The target was a thioesterase from Vibrio. Its binding site combined an exposed beta strand, the face of a neighboring helix and the surrounding loops. The starting design, a 63-residue minibinder, met this site with a helix and two strands.

Target sequence: MKITEFIKTFDVRFTDLNAGNHLSNHMFLAYITDHLSCYLNEHGWSLGNIYGYSTLLTEVSIKFKREVFEFDQVTLRISETNIKSRKLSIHFTATVKDKIVATSVHDYSLMKDNRISSISEDVTKLFLI

Starting binder sequence: MASLENQNLQAIQSLLKSVGELIELQDPGKYDYIVILKNNIKIEDGKIYSSWSLEVSKEKKED

This is the structural model for those sequences.
């Protein structure tokens, strides 16, 4: 299964809401991170162990486009990946009823022995689109 | 064990929560809000030091 074919949904719960009665921005981040963790788990890996490397989150950008309310069903997918030198960029898209509610880019480095490593061919294959 | 990933996630969730409250107070129907969180990493003597910075910007909705 390619990473772009790994699509998951979640239902927004009351405990996910902020005081303004929409999905809290930090809960959005939590669900996005979980999506990547689940993809890695489907392939026998984790954020802490991909071929013996751990992930180091170096940058997150999030564009919030629409408010999301209790009982909305959010669909998460990975829309793009890029590997440049020693940086893995993963692009996430969140939709509700086929409308984009947020997009996010997460940049990762891979670490082994407390050193930032080059991204190996084995790791690259997990993220090819 | 508490991994670096978990510690970093908790830190940026706290920062993002604070930003979310500010955005809600400022006309959320008119703008898309862009949040950028950067991890300033320092590795010394086998120890990893991490410090997050945050930038918020907005752009007018295209609709």
């Amino acid at each position: 299964m390619k990473i772009t074919e790994f699509i998951k949904t979640f239902d927004v719960r009351f405990t996910d809401l902020n005081a303004g009665n929409h999905l809290s921005n930090h809960m959005f981040l939590a669900y996005i991170t979980d999506h990547l963790s689940c993809y890695l788990n489907e392939h026998g890996w984790s954020l802490g162990n991909i071929y013996g490397y751990s992930t180091l989150l170096t940058e997150v950008s999030i564009k919030f486009k629409r408010e999301v309310f209790e009982f909305d069903q959010v669909t998460l997918r990975i829309s793009e990946t890029n590997i440049k030198s020693r940086k893995l960029s993963i692009h996430f898209t969140a939709t509700v009823k086929d409308k984009i509610v947020a997009t996010s880019v997460h940049d990762y480095s891979l670490m082994k022995d407390n050193r930032i490593s080059s991204i190996s061919e084995d790791v690259t294959k997990l993220f090819l689109i | 064990m508490a991994s670096l990933e978990n510690q970093n996630l908790q830190a940026i969730q706290s920062l993002l929560k604070s930003v979310g409250e500010l955005i809600e107070l400022q006309d959320p129907g008119k703008y898309d809000y862009i949040v950028i969180l950067k991890n300033n990493i320092k590795i010394e003597d086998g120890k990893i030091y991490s410090s997050w910075s945050l930038e918020v910007s907005k752009e007018k909705k295209e609709d």

All structures and changes in binding described here were computed, not measured. Below, target residues are marked as such, and all others belong to the binder.

In trial 1, predicted affinity for the I43S variant went down. On the first strand, I43 had only grazed target M111, N114 and I116, and serine made no lasting contact. Nearby, N39 lost its hydrogen bond to the backbone of target L57, and W52 stopped packing there. The isoleucine may have supported the strands, and it was retained.

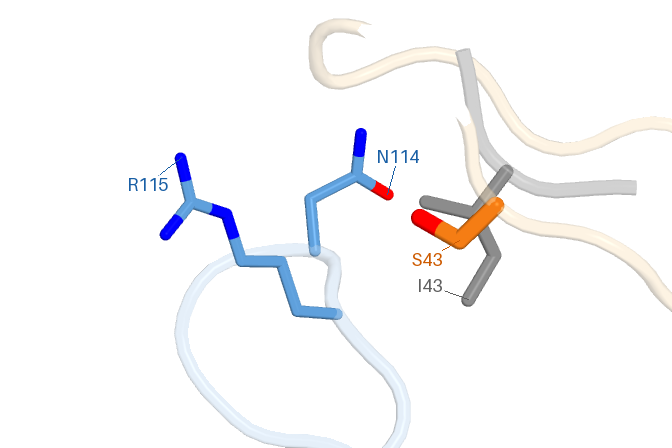
I43S is shown near target N114 and R115, with the old side chain gray, the new one orange and target residues blue. Dashes in these pictures mark polar contacts in a single prediction; the discussion ignores those that don't recur across predictions.

In trial 2, modelled binding dropped with E59F/K61R. On the second strand, phenylalanine gave up the salt bridge from E59 to target K63. In the following loop, arginine traded a hydrogen bond to the backbone of target K65 for a salt bridge with target E67. D32 also lost its salt bridge to target K65, so the new charge pair perhaps replaced too little. Neither edit was kept.

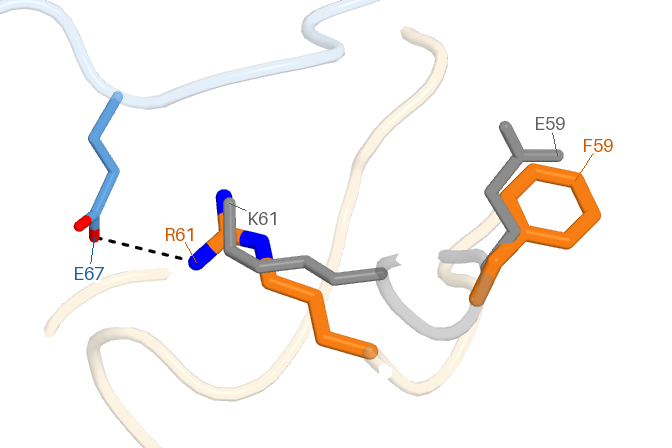
E59F/K61R is shown with target E67.

In trial 3, N8E/E24I probably left the binder holding less tightly, according to the prediction. Helix position 8 brushed target L56 and L57 with either side chain. E24 had packed against and hydrogen bonded to target N18 and H22, whereas the nonpolar isoleucine found no steady partner. Either edit could have been responsible, and both were dropped.

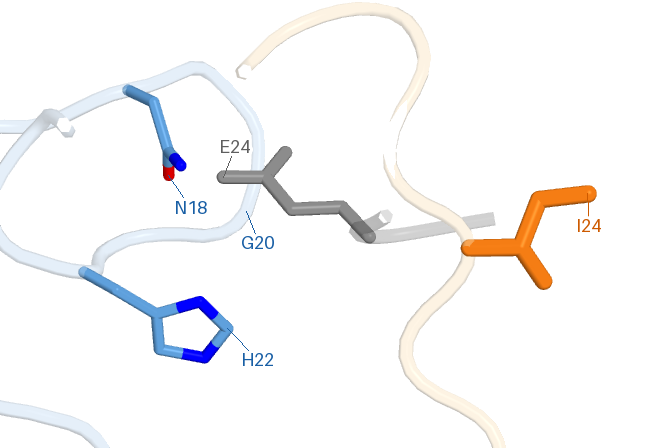
E24I is shown with target N18, G20 and H22.

In trial 4, L25M appeared to boost computed binding. Near the end of the helix, leucine had made no stable contact, but methionine lay against target F64. Its longer, flexible side chain plausibly reached the aromatic ring more easily. E5 also gained packing with target L47, and W52 with target T58. This variant became the working design.

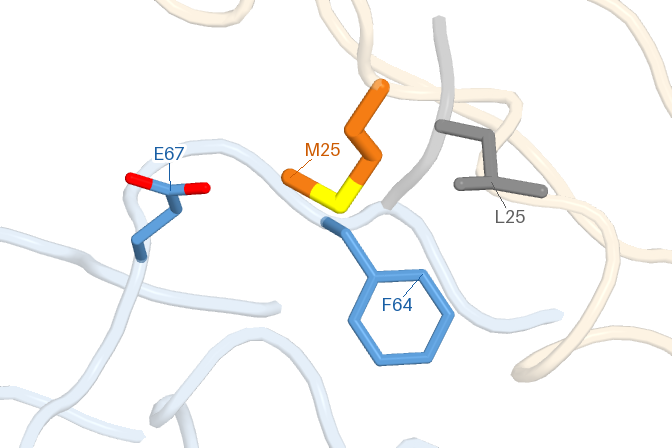
L25M is shown with target F64 and E67.

In trial 5, I34N reduced predicted binding relative to the working design. Both side chains rested against target K63, but D32 lost its packing with target K65, and I12 with target L57. Beta-branched isoleucine suits a strand better than asparagine does, so it may have steadied this part of the first strand. I34 stayed.

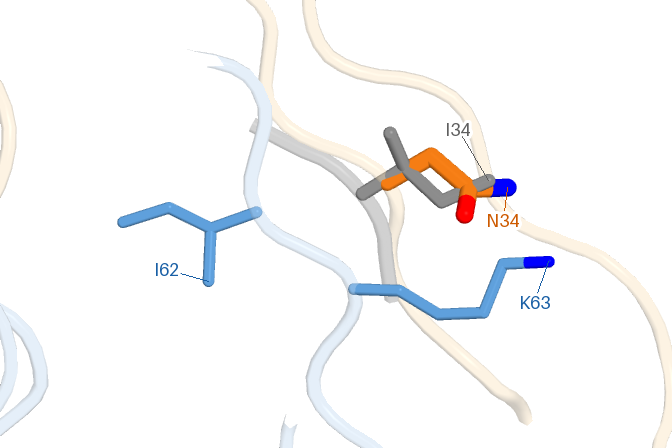
I34N is shown with target I62 and K63.

In trial 6, predicted affinity rose for P28F/Y49V. In the loop after the helix, proline had touched only target E67, while phenylalanine spread across target F64, K65, R66 and E67. A broad ring can cover both another aromatic group and the carbon stems of charged side chains. Position 49, on the second strand, had no steady contact before or after. The ring was therefore the likelier cause, though neither edit was tested alone. Both entered the working design.

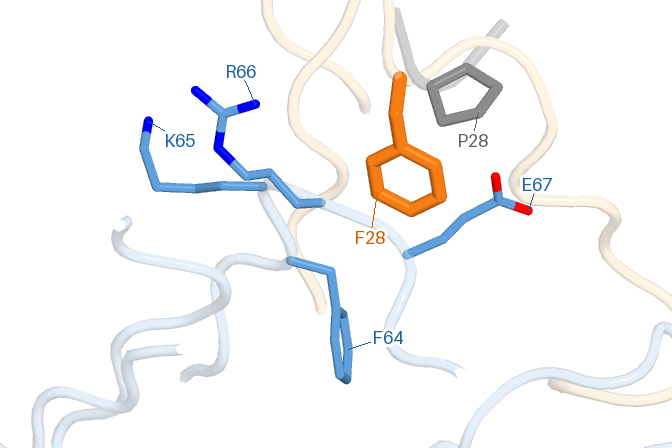
P28F is shown with target F64, K65, R66 and E67.

In trial 7, computed binding fell with E5S/N39W. Early in the helix, serine hydrogen bonded to the backbone of target L47 and T55, but lacked glutamate's packing against target L47. On the first strand, tryptophan preserved the backbone pairing with target T58 while losing asparagine's hydrogen bond to the backbone of target L57. L9 and Q13 also lost packing with the target helix. The effects could not be separated, and the pair was discarded.

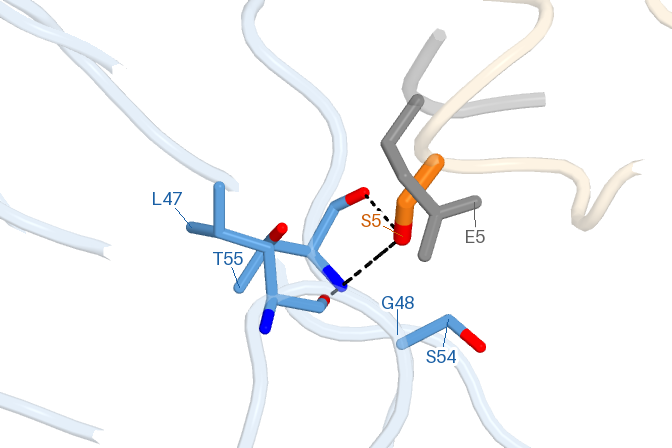
E5S is shown with target L47, G48, S54 and T55.

In trial 8, M25Y was predicted to leave the binder holding about as tightly. Tyrosine lost methionine's contact with target F64 at no evident cost, perhaps because F28 now covered that ring too. The working design kept M25.

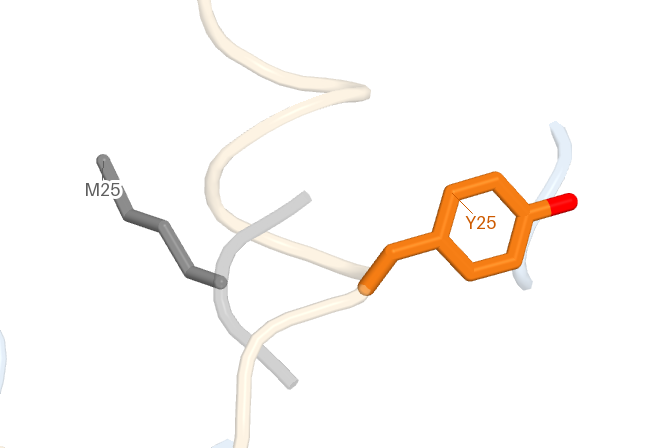
M25Y is shown, with no target residue near enough to draw.

In trial 9, Y33F appeared neutral for modelled binding. This first-strand residue paired with target F64 through a backbone hydrogen bond, which phenylalanine also made. The tyrosine hydroxyl thus seemed dispensable, but removing it brought no gain, and Y33 remained.

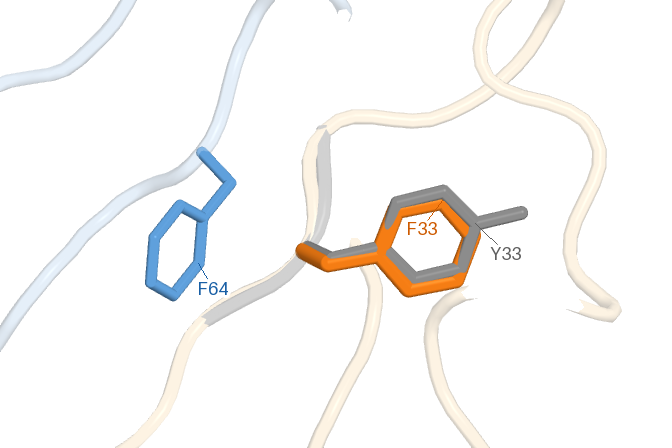
Y33F is shown with target F64.

In trial 10, E5T improved predicted binding over the working design. Threonine kept the packing against target L47, and its hydrogen bond went to the backbone of target T55 instead of target G48. Farther along the helix, I12 regained target L57 and Q13 reached target A30. Threonine offers a hydroxyl like serine's plus a methyl group for packing, a combination that may have seated the helix better. The edit was carried forward.

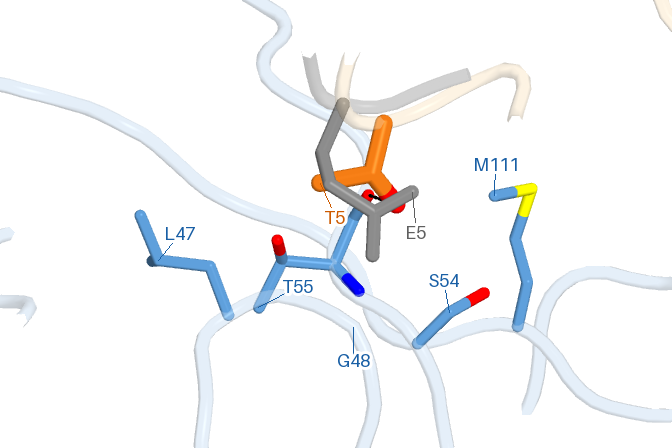
E5T is shown with target L47, G48, S54, T55 and M111.

In trial 11, expected affinity went down for N8S/I36T. Serine lost asparagine's light touch on target L56 and L57, and I12 came away from target L57. On the first strand, threonine lay against target E59 just as isoleucine had. The contacts pointed toward position 8 without ruling out position 36, and neither edit was adopted.

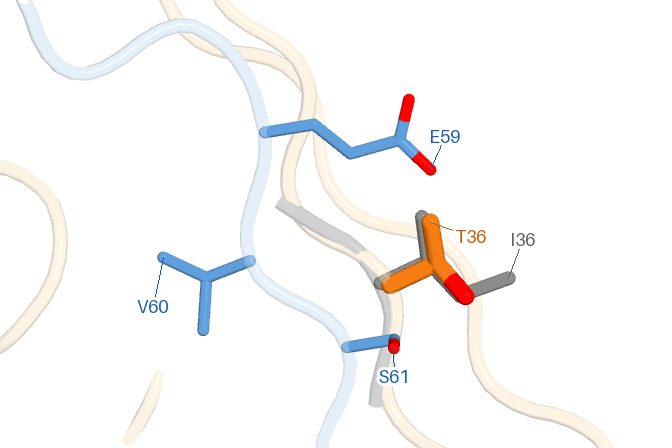
I36T is shown with target E59, V60 and S61.

In trial 12, modelled binding dropped with the helix edits K17L/I23L. Position 17 stayed against target H26, while position 23 went from skimming target N25 to packing with target F64. Meanwhile T5, I12 and Q13 lost their packing with target L47, L57 and A30, respectively. A gain at one end of the helix may have unsettled the other, and the pair was set aside.

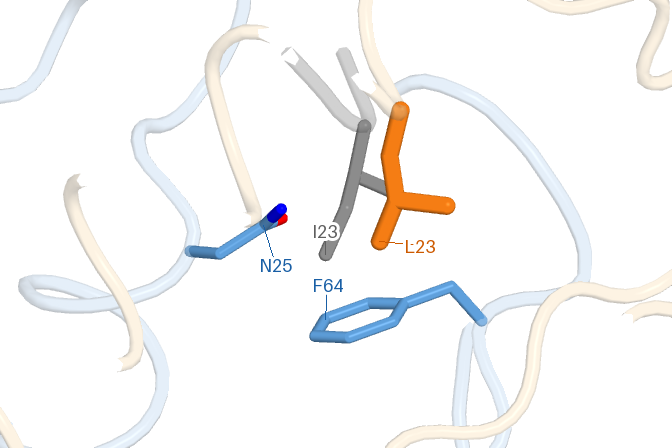
I23L is shown with target N25 and F64.

In trial 13, Q13L/I36T left the binder with a looser predicted hold. Leucine still met target L29 and A30, but its side chain could not supply glutamine's hydrogen bond to the backbone of target H26. Threonine stayed against target E59 and added a hydrogen bond to target S61. The cost may have come from the lost helix bond, the smaller nonpolar surface at position 36, or both. The working design was unchanged.

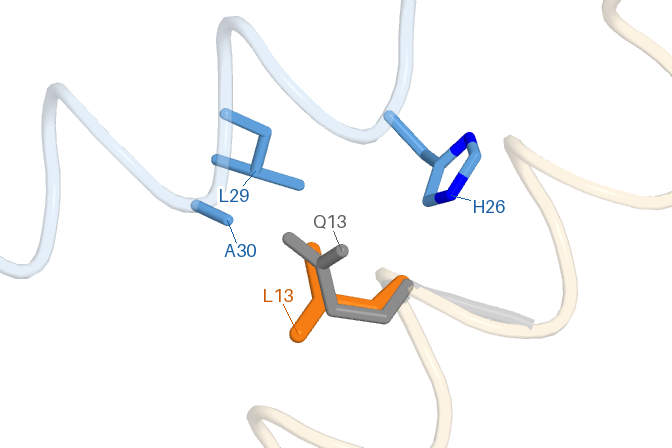
Q13L is shown with target H26, L29 and A30.

In trial 14, L37W/K47T appeared to compromise computed binding severely. L37, in the middle of the first strand, had both paired with the backbone of target V60 and packed against that residue. K47, on the second strand, had only brushed target N114. The variant could not be placed reliably on the target, so there were no new contacts to interpret. Crowding of the paired strands by tryptophan was a reasonable but unproven explanation. Both edits were rejected.

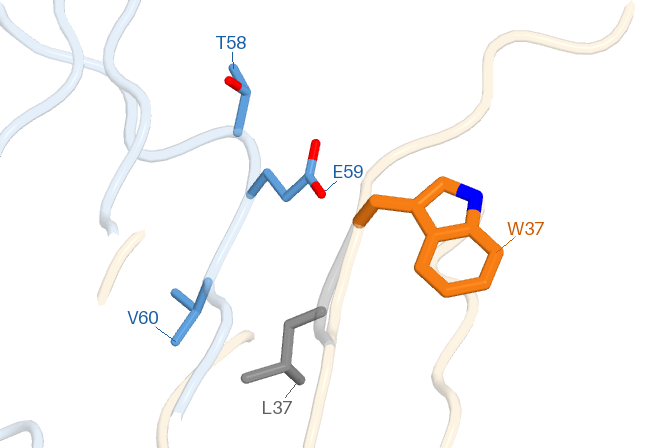
L37W is shown with target T58, E59 and V60.

In trial 15, M1S did essentially nothing to predicted binding. Methionine had no settled contact, whereas serine's backbone hydrogen bonded to target S54. A bond at a presumably mobile chain end may be worth little, and M1 was retained.

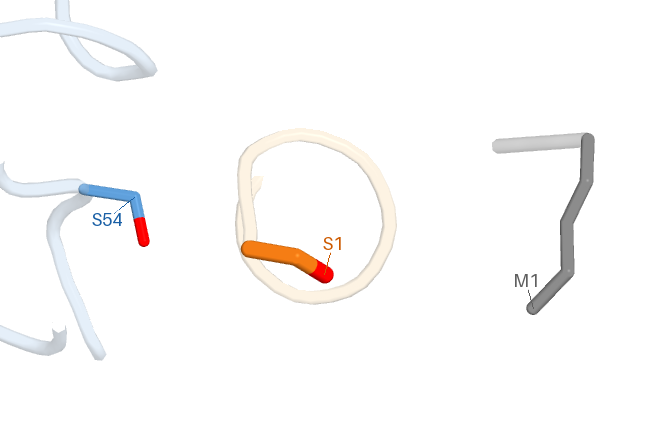
M1S is shown with target S54.

In trial 16, predicted affinity for N8S went down. As in trial 11, the shorter side chain lost touch with target L56 and L57, and I12 left target L57. This time the edit stood alone, showing that it could lower predicted binding without I36T. Asparagine may have helped position the helix despite its faint contact, and it stayed.

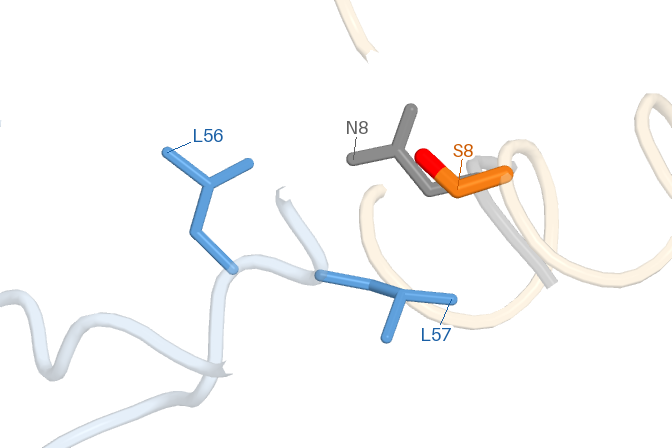
N8S is shown with target L56 and L57.

The best design overall was the working design from trial 10, carrying E5T/L25M/P28F/Y49V. Its predicted binding was far better than that of the starting design, and its interface was modelled with confidence.

Final binder sequence: MASLTNQNLQAIQSLLKSVGELIEMQDFGKYDYIVILKNNIKIEDGKIVSSWSLEVSKEKKED

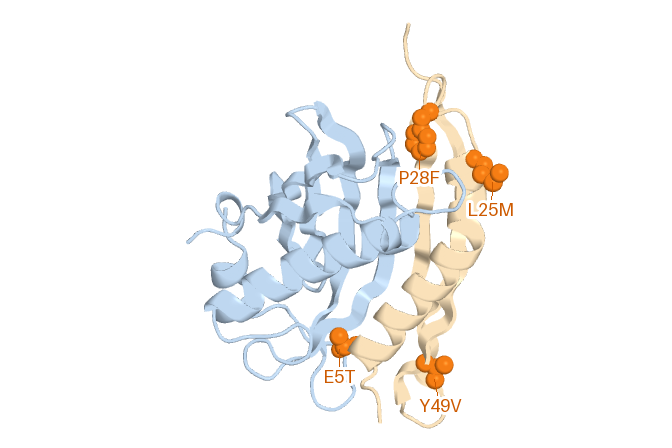
The whole final complex is shown with the target pale blue, the binder pale orange and the side chains of E5T/L25M/P28F/Y49V as orange spheres.

For this target, the predictions favored a binder that paired with the exposed strand. Y33, V35, L37 and N39 made backbone hydrogen bonds to target F64, I62, V60 and T58, respectively. Position 33 accepted either tyrosine or phenylalanine, while isoleucine did better than the small polar residues tried at 34 and 43. The best design kept leucine at 37, a hydrogen-bonding asparagine at 39, and acidic D32 and E59 opposite target K65 and K63.

Along the helix, the predictions favored threonine at 5 for packing and hydrogen bonding together, and asparagine over serine at 8. Nonpolar I12 and L16 covered target L29, beside a glutamine at 13 that bonded to the target backbone. Nonpolar L4, I41, I48 and W52 gathered around target L56 and L57. Near target F64, methionine at 25 was favored over leucine, as was an aromatic ring at 28 over proline, the latter tested only alongside Y49V.

The changes to avoid, on these predictions, were shortening N8, putting small polar residues at 34 or 43, and above all the pair that placed tryptophan at 37. Pairs that removed the polar contacts of Q13, E24, N39 or E59 also fared worse, even when they added contacts elsewhere.